# Substitutions in a minibinder against a mycobacterial TetR family regulator

## The starting design

The starting design is a 92-residue helical minibinder that rests mainly its third and fourth helices against the target, a TetR family transcriptional regulator from Mycobacterium.

Target sequence: MSEDDQHQFIEHVASRMGVDARIEIRPALLVHTSLGTVKFVFDRWLSTDPPSSPIFHVQMDQVLRIALAGFR

Starting design: SEATLIKKLKKIVKKAKKKGLSPLELLEQLDKVIDGYGLDPDEELKIITTVFMEVIKDNMDDADDDDDDDDADDIIDYAMFIGAIVAVIKLI

Co-folded model of the target and the binder:
């Protein structure tokens, strides 16, 4: 994804959090953590032969909840 | 119905890349449709991840469709970006 797209997403997250993205690090950290987490789960799923689709969304939900728990 | 919602969302995601929508524009279109169904956040997360999983699987199966060599890779990247957006929305 382009850096412009990531920046737009970070600005959106900062707005929803009610903070200034240029001052607060949390929106950028949330975006980058979420992207890395989603990529991790997806790469693992694609590495499965054959890919197990029935548990993909369960694993995605579980891993995202774990990765983002520190931001609560 | 849940199947109808998933079908609508899949169409939006698949068309977003061809229309050149930004990730934020795609989020707004998905959010508009989902809001019409009045789902709780856990159901929204489940539906969104299911939609992206199915789009990714369809794209892998449809890779031999015309004009989609670059589209296939871009759609996978797009789906991962939107998955991250959904995660952030659920957290907020």
């Amino acid at each position: 994804m382009s850096e412009d797209d990531q920046h737009q997403f970070i600005e959106h997250v900062a707005s929803r959090m009610g903070v200034d993205a240029r001052i607060e690090i949390r929106p950028a950290l949330l975006v980058h953590t979420s992207l890395g987490t989603v990529k991790f789960v997806f790469d693992r799923w694609l590495s499965t032969d054959p890919p197990s689709s029935p548990i993909f969304h369960v694993q995605m939900d579980q891993v995202l909840r774990i990765a983002l728990a520190g931001f609560r | 119905s849940e199947a109808t919602l998933i079908k609508k969302l899949k169409k939006i995601v698949k068309k977003a890349k061809k229309k050149g929508l930004s990730p934020l524009e795609l989020l707004e279109q998905l959010d508009k449709v989902i809001d019409g169904y009045g789902l709780d956040p856990d159901e929204e997360l489940k539906i969104i991840t299911t939609v992206f999983m199915e789009v990714i699987k369809d794209n892998m199966d449809d890779a031999d469709d015309d004009d989609d060599d670059d589209d296939a890779d871009d759609i996978i990247d797009y789906a991962m970006f939107i998955g991250a957006i959904v995660a952030v929305i659920k957290l907020i």

Binder helix 3 lies along target Trp45, Phe56 and His57. Helix 4 covers a largely hydrophobic surface that includes target Phe9, Leu35, Val38 and Phe42. Binder Asp42 and Lys90 form salt bridges with target Arg65 and Asp61, respectively.

All structures and effects on binding come from computer prediction, not measurement. Each round makes a substitution in the current lead, the best binder design so far.

## Round 1: Lys46Glu

Binder Lys46, in helix 3, rests against target His57. In our computational screen, Lys46Glu is predicted to leave binding essentially unchanged. Glutamate keeps the contact, suggesting that the sign of the charge matters little here.

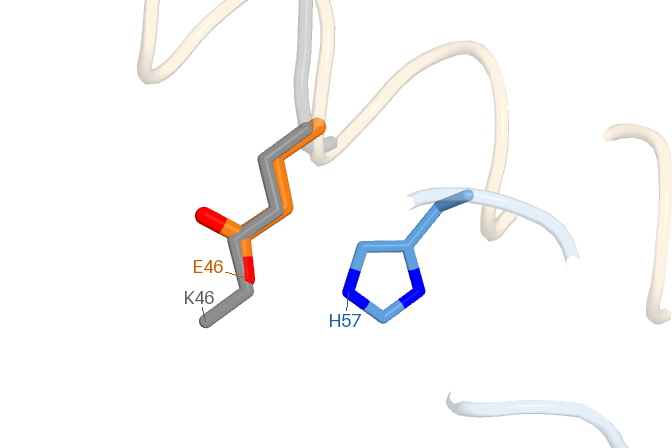
Lys46Glu beside target His57, with the old side chain gray, the new one orange and target residues blue. Each close-up shows one of several predicted models, with close polar atoms joined by dashes; the text follows the consensus of the predictions, so the two can differ.

## Round 2: Val88Ile

Binder Val88, in helix 4, touches target Val13. The Val88Ile variant, set against the current lead, is predicted to be an equivalent binder. Isoleucine also reaches target Phe9, Leu30, Val31 and Ser34, so wider contact alone does not ensure a gain.

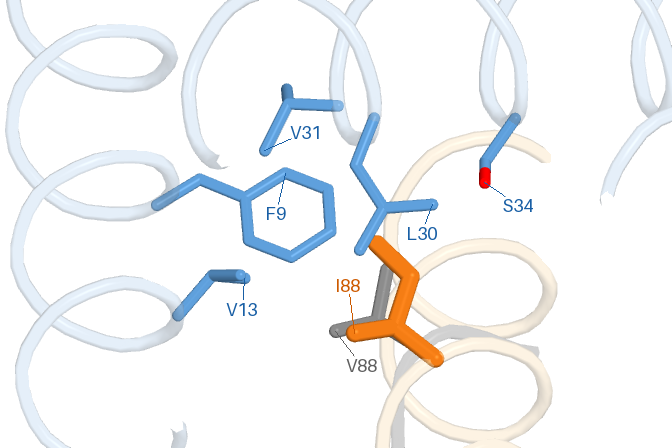
Val88Ile with target Phe9, Val13, Leu30, Val31 and Ser34.

## Round 3: Ile85Met

Binder Ile85, in helix 4, lies against target Phe9. Relative to the current lead, Ile85Met makes the predicted interaction neither stronger nor weaker. The flexible methionine keeps Phe9 and adds target Val31 and Leu35, perhaps just exchanging one adequate hydrophobic fit for another.

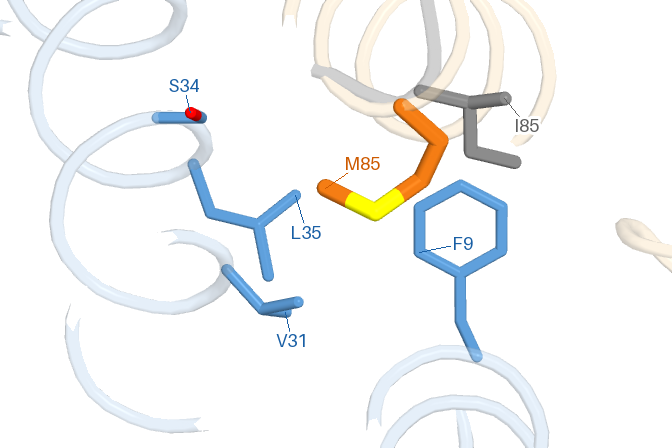
Ile85Met with target Phe9, Val31, Ser34 and Leu35.

## Round 4: Lys57Arg

Binder Lys57, in helix 3, has no lasting contact with the target. Modelled in the complex, the Lys57Arg variant seems no different as a binder. Arginine hydrogen-bonds to the backbone of target Pro51, but such a bond to a loop may be worth little against competing water.

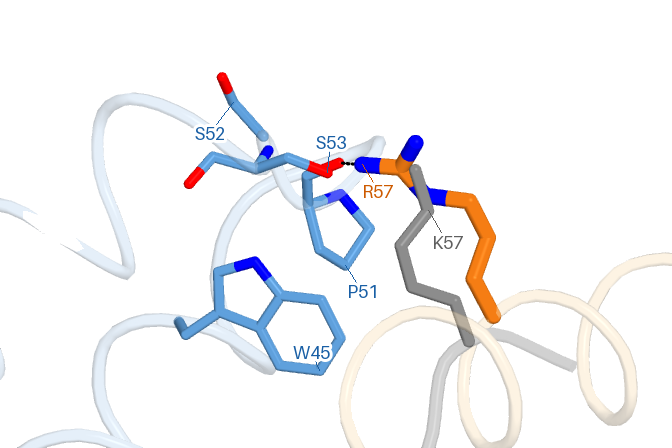
Lys57Arg with target Trp45, Pro51, Ser52 and Ser53.

## Round 5: Ala87Tyr

Binder Ala87, in helix 4, meets target Leu64. Our screen predicts that Ala87Tyr leaves binding about the same. Tyrosine retains Leu64 and hydrogen-bonds to the side chain and backbone of target Asp61. The cost of taking these polar groups out of water may offset the new bonds.

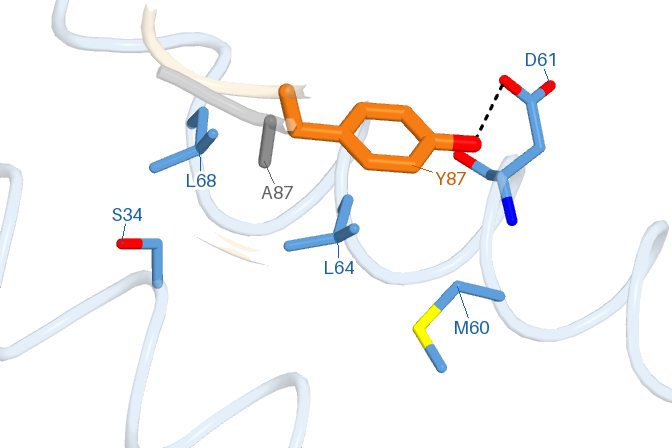
Ala87Tyr with target Ser34, Met60, Asp61, Leu64 and Leu68.

## Round 6: Leu24Ser

Binder Leu24, in helix 2, leans on target His12. Set against the current lead, the Leu24Ser variant is expected to bind comparably. Serine replaces that packing with a hydrogen bond to target Gln8, apparently an even trade.

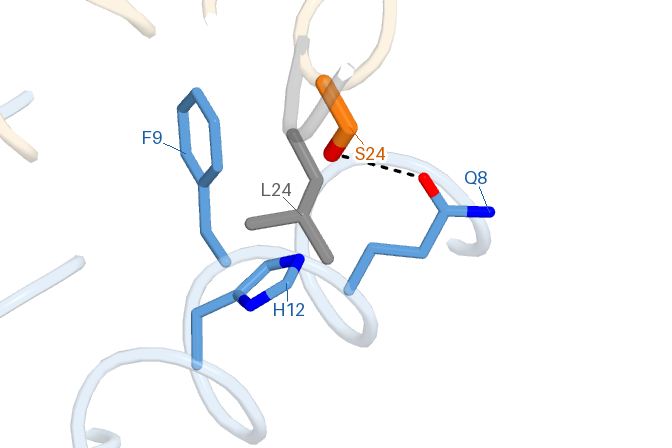
Leu24Ser with target Gln8, Phe9 and His12.

## Round 7: Tyr78Met

Binder Tyr78 sits in helix 4 without consistently touching the target. Relative to the current lead, Tyr78Met barely alters the predicted interaction. Methionine finds no regular partner either, which probably explains the indifference.

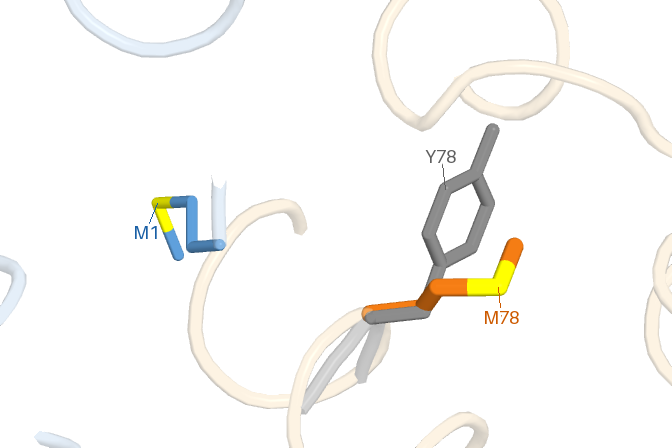
Tyr78Met with target Met1.

## Round 8: Ala87Ile

Binder Ala87 is still in place against target Leu64. The modelled Ala87Ile variant appears to bind about as well as the current lead. Isoleucine contacts target Val13, Leu30, Val31 and Ser34 instead. As with tyrosine, extra bulk here seems tolerated but unrewarded, and the starting design remains the lead.

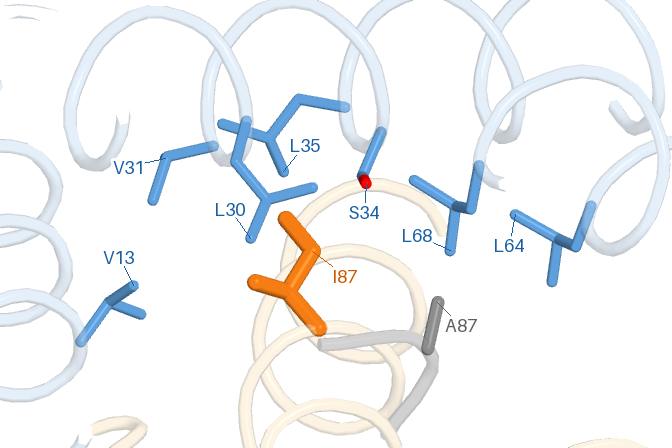
Ala87Ile with target Val13, Leu30, Val31, Ser34, Leu35, Leu64 and Leu68.

## Round 9: Ile89Glu

Binder Ile89, near the end of helix 4, lies against target Arg16. In our computational screen, Ile89Glu is predicted to strengthen binding. Glutamate forms a salt bridge with Arg16 and a hydrogen bond to target His12, while binder Met80 trades target Val38 for Met1 and Leu35. A carboxylate likely suits this basic patch better than a hydrocarbon does. The variant becomes the current lead.

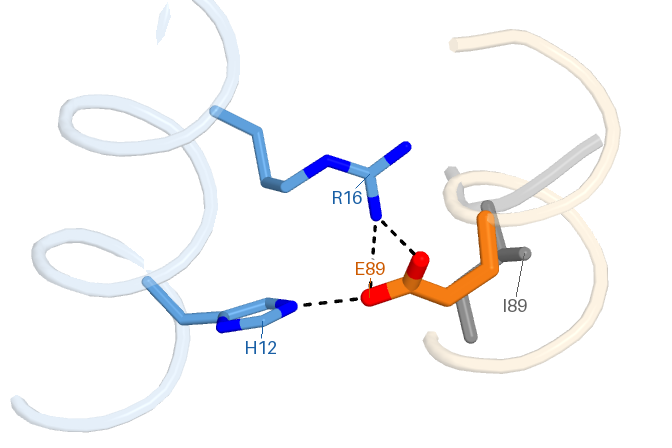
Ile89Glu with target His12 and Arg16.

## Round 10: Met53Gly

Binder Met53, in helix 3, nestles against target Trp45 and Phe56. The Met53Gly variant, set against the current lead, is predicted to be a weaker binder. Glycine only grazes these rings, and binder Ile76 loses target Leu46. Removing the side chain probably uncovers the aromatic patch, and glycine may also loosen the helix. Met53 stays.

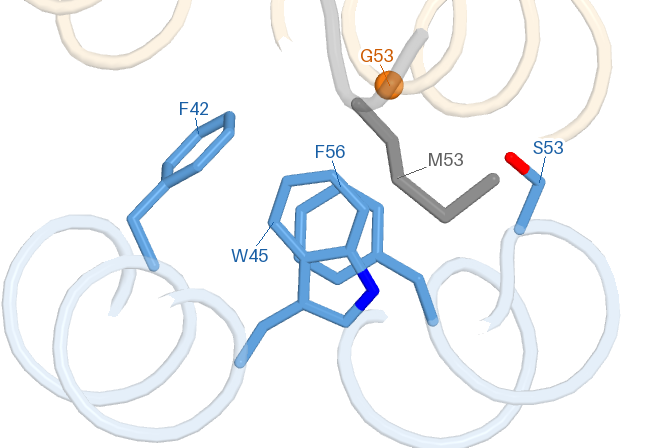
Met53Gly with target Phe42, Trp45, Ser53 and Phe56.

## Round 11: Leu45Met

Binder Leu45, in helix 3, only brushes target Asp61 and Leu64 in the current lead. Relative to that design, Leu45Met makes the modelled interaction neither stronger nor weaker. Methionine is just as loosely placed, near target Met60 and Leu64, so neither side chain seems to contribute much. The lead is unchanged.

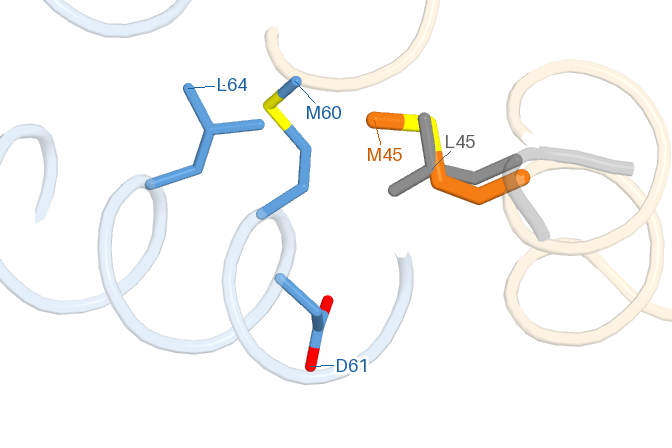
Leu45Met with target Met60, Asp61 and Leu64.

## Round 12: Gly83Ile

Binder Gly83, in helix 4, makes only glancing contact with target Val38. Modelled with the target, the Gly83Ile variant appears to be a much stronger binder. Isoleucine packs against target Val38, Phe42 and Met60. It likely fills a hydrophobic hollow that glycine leaves empty, and may also steady the helix. The current lead now carries Ile89Glu+Gly83Ile.

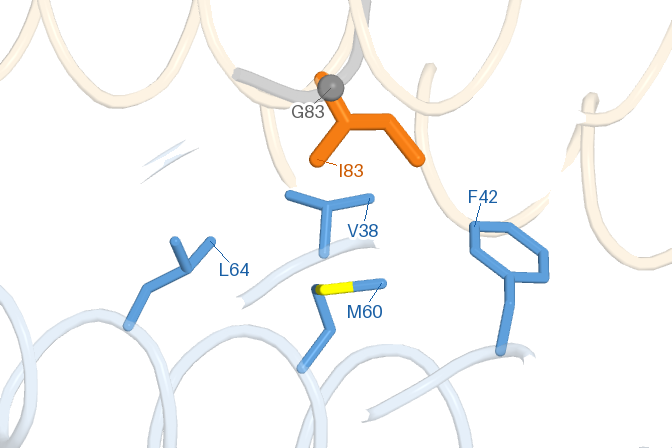
Gly83Ile with target Val38, Phe42, Met60 and Leu64.

## Round 13: Thr49Val

Binder Thr49, in helix 3, contacts target Phe56, His57 and Met60. Our screen predicts that Thr49Val weakens binding. Valine keeps Phe56 and His57 but loses Met60, and binder Leu45 and Lys46 lose target Asp61 and His57, respectively. Although binder Thr50 gains a hydrogen bond to His57, swapping the hydroxyl for a methyl may seat the helix less well. Thr49 is retained.

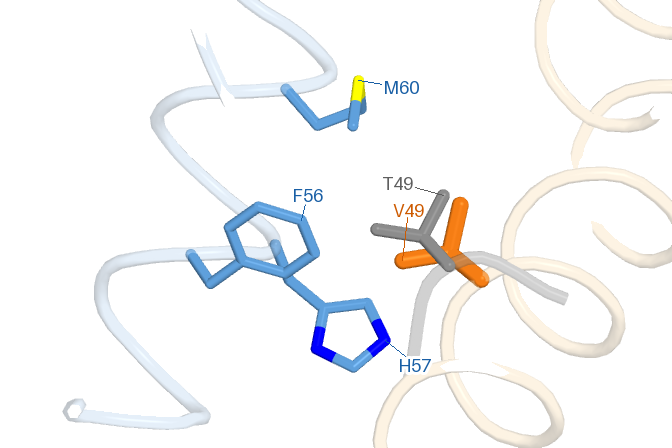
Thr49Val with target Phe56, His57 and Met60.

## Round 14: Ala79Lys

Binder Ala79, in helix 4, sits against target Phe42. Set against the current lead, the Ala79Lys variant is predicted to be a far weaker binder. Lysine still touches Phe42, so the contacts alone do not explain the drop. One possibility is that a long, charged side chain fits poorly in this hydrophobic spot. Ala79 stays.

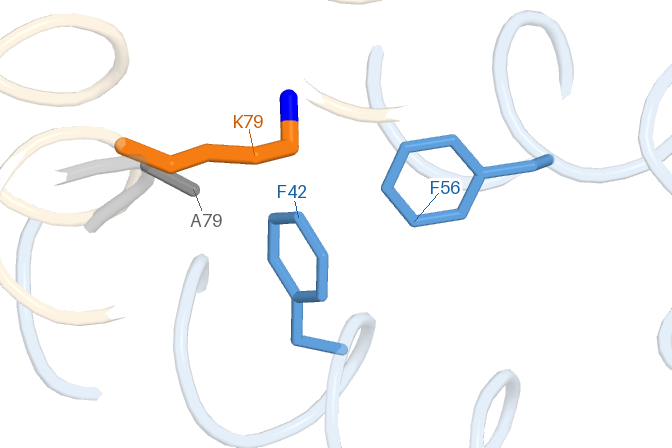
Ala79Lys with target Phe42 and Phe56.

## Round 15: Ala84Leu

Binder Ala84, in helix 4, fits against target Phe9, Ser34 and Leu35. Relative to the current lead, Ala84Leu makes the predicted interaction much weaker. Leucine has the same partners, but helix 3 contacts rearrange and the salt bridge from binder Asp42 to target Arg65 disappears. The site is probably already full, so added bulk displaces the binder. Ala84 is kept.

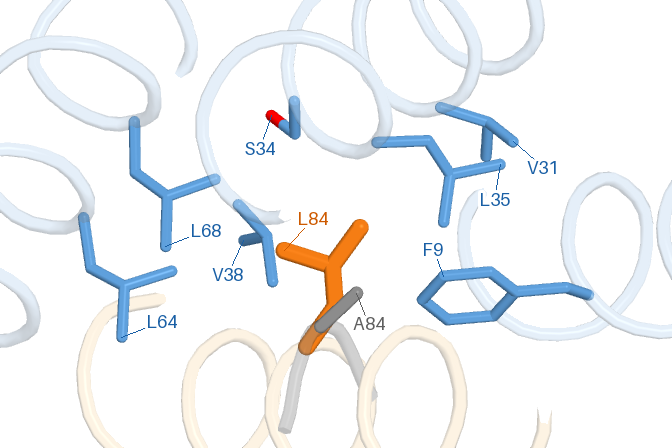
Ala84Leu with target Phe9, Val31, Ser34, Leu35, Val38, Leu64 and Leu68.

## Round 16: Ile85Met

Binder Ile85 still rests on target Phe9, now in a lead carrying Ile89Glu+Gly83Ile. The Ile85Met variant, modelled in the complex, is seemingly a stronger binder and becomes the lead. Methionine touches target Phe9 and His12, rather than extending toward Val31 and Leu35 as in round 3, where it was neutral. The intervening substitutions may favor this placement, though their separate roles are untested.

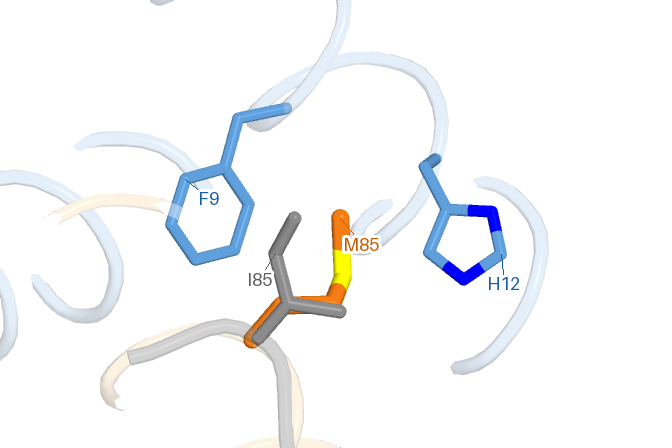
Ile85Met with target Phe9 and His12.

## The final design

The best design overall carries Gly83Ile+Ile85Met+Ile89Glu, all in helix 4. It is predicted to bind far more strongly than the starting design, and its interface is modelled with confidence.

Final design: SEATLIKKLKKIVKKAKKKGLSPLELLEQLDKVIDGYGLDPDEELKIITTVFMEVIKDNMDDADDDDDDDDADDIIDYAMFIIAMVAVEKLI

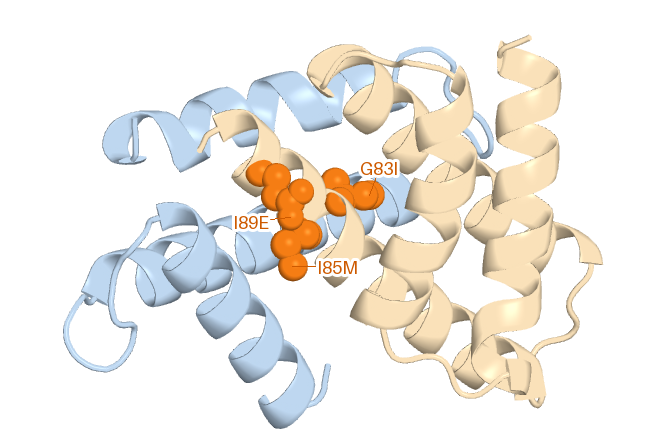
The final complex, with the target pale blue, the binder pale orange and side chains that differ from the start as orange spheres.

## What this target wants from a binder

The predictions favor hydrophobic side chains sized to the available space. Binder position 83 benefits most, with isoleucine against target Val38, Phe42 and Met60, while neighboring position 84 prefers alanine to leucine. Methionine suits position 53, over target Trp45 and Phe56, and threonine is preferred to valine at 49.

At target His12 and Arg16, the models favor glutamate at binder position 89. Methionine at 85 helps in the design that already has Ile83 and Glu89, so a neutral substitution can merit another try once its surroundings change.

The predictions argue against lysine at binder position 79, added bulk at 84 and removal of the side chain at 53. The substitutions tried at 24, 45, 46, 57, 78, 87 and 88 make little predicted difference, even when they add hydrogen bonds or packing.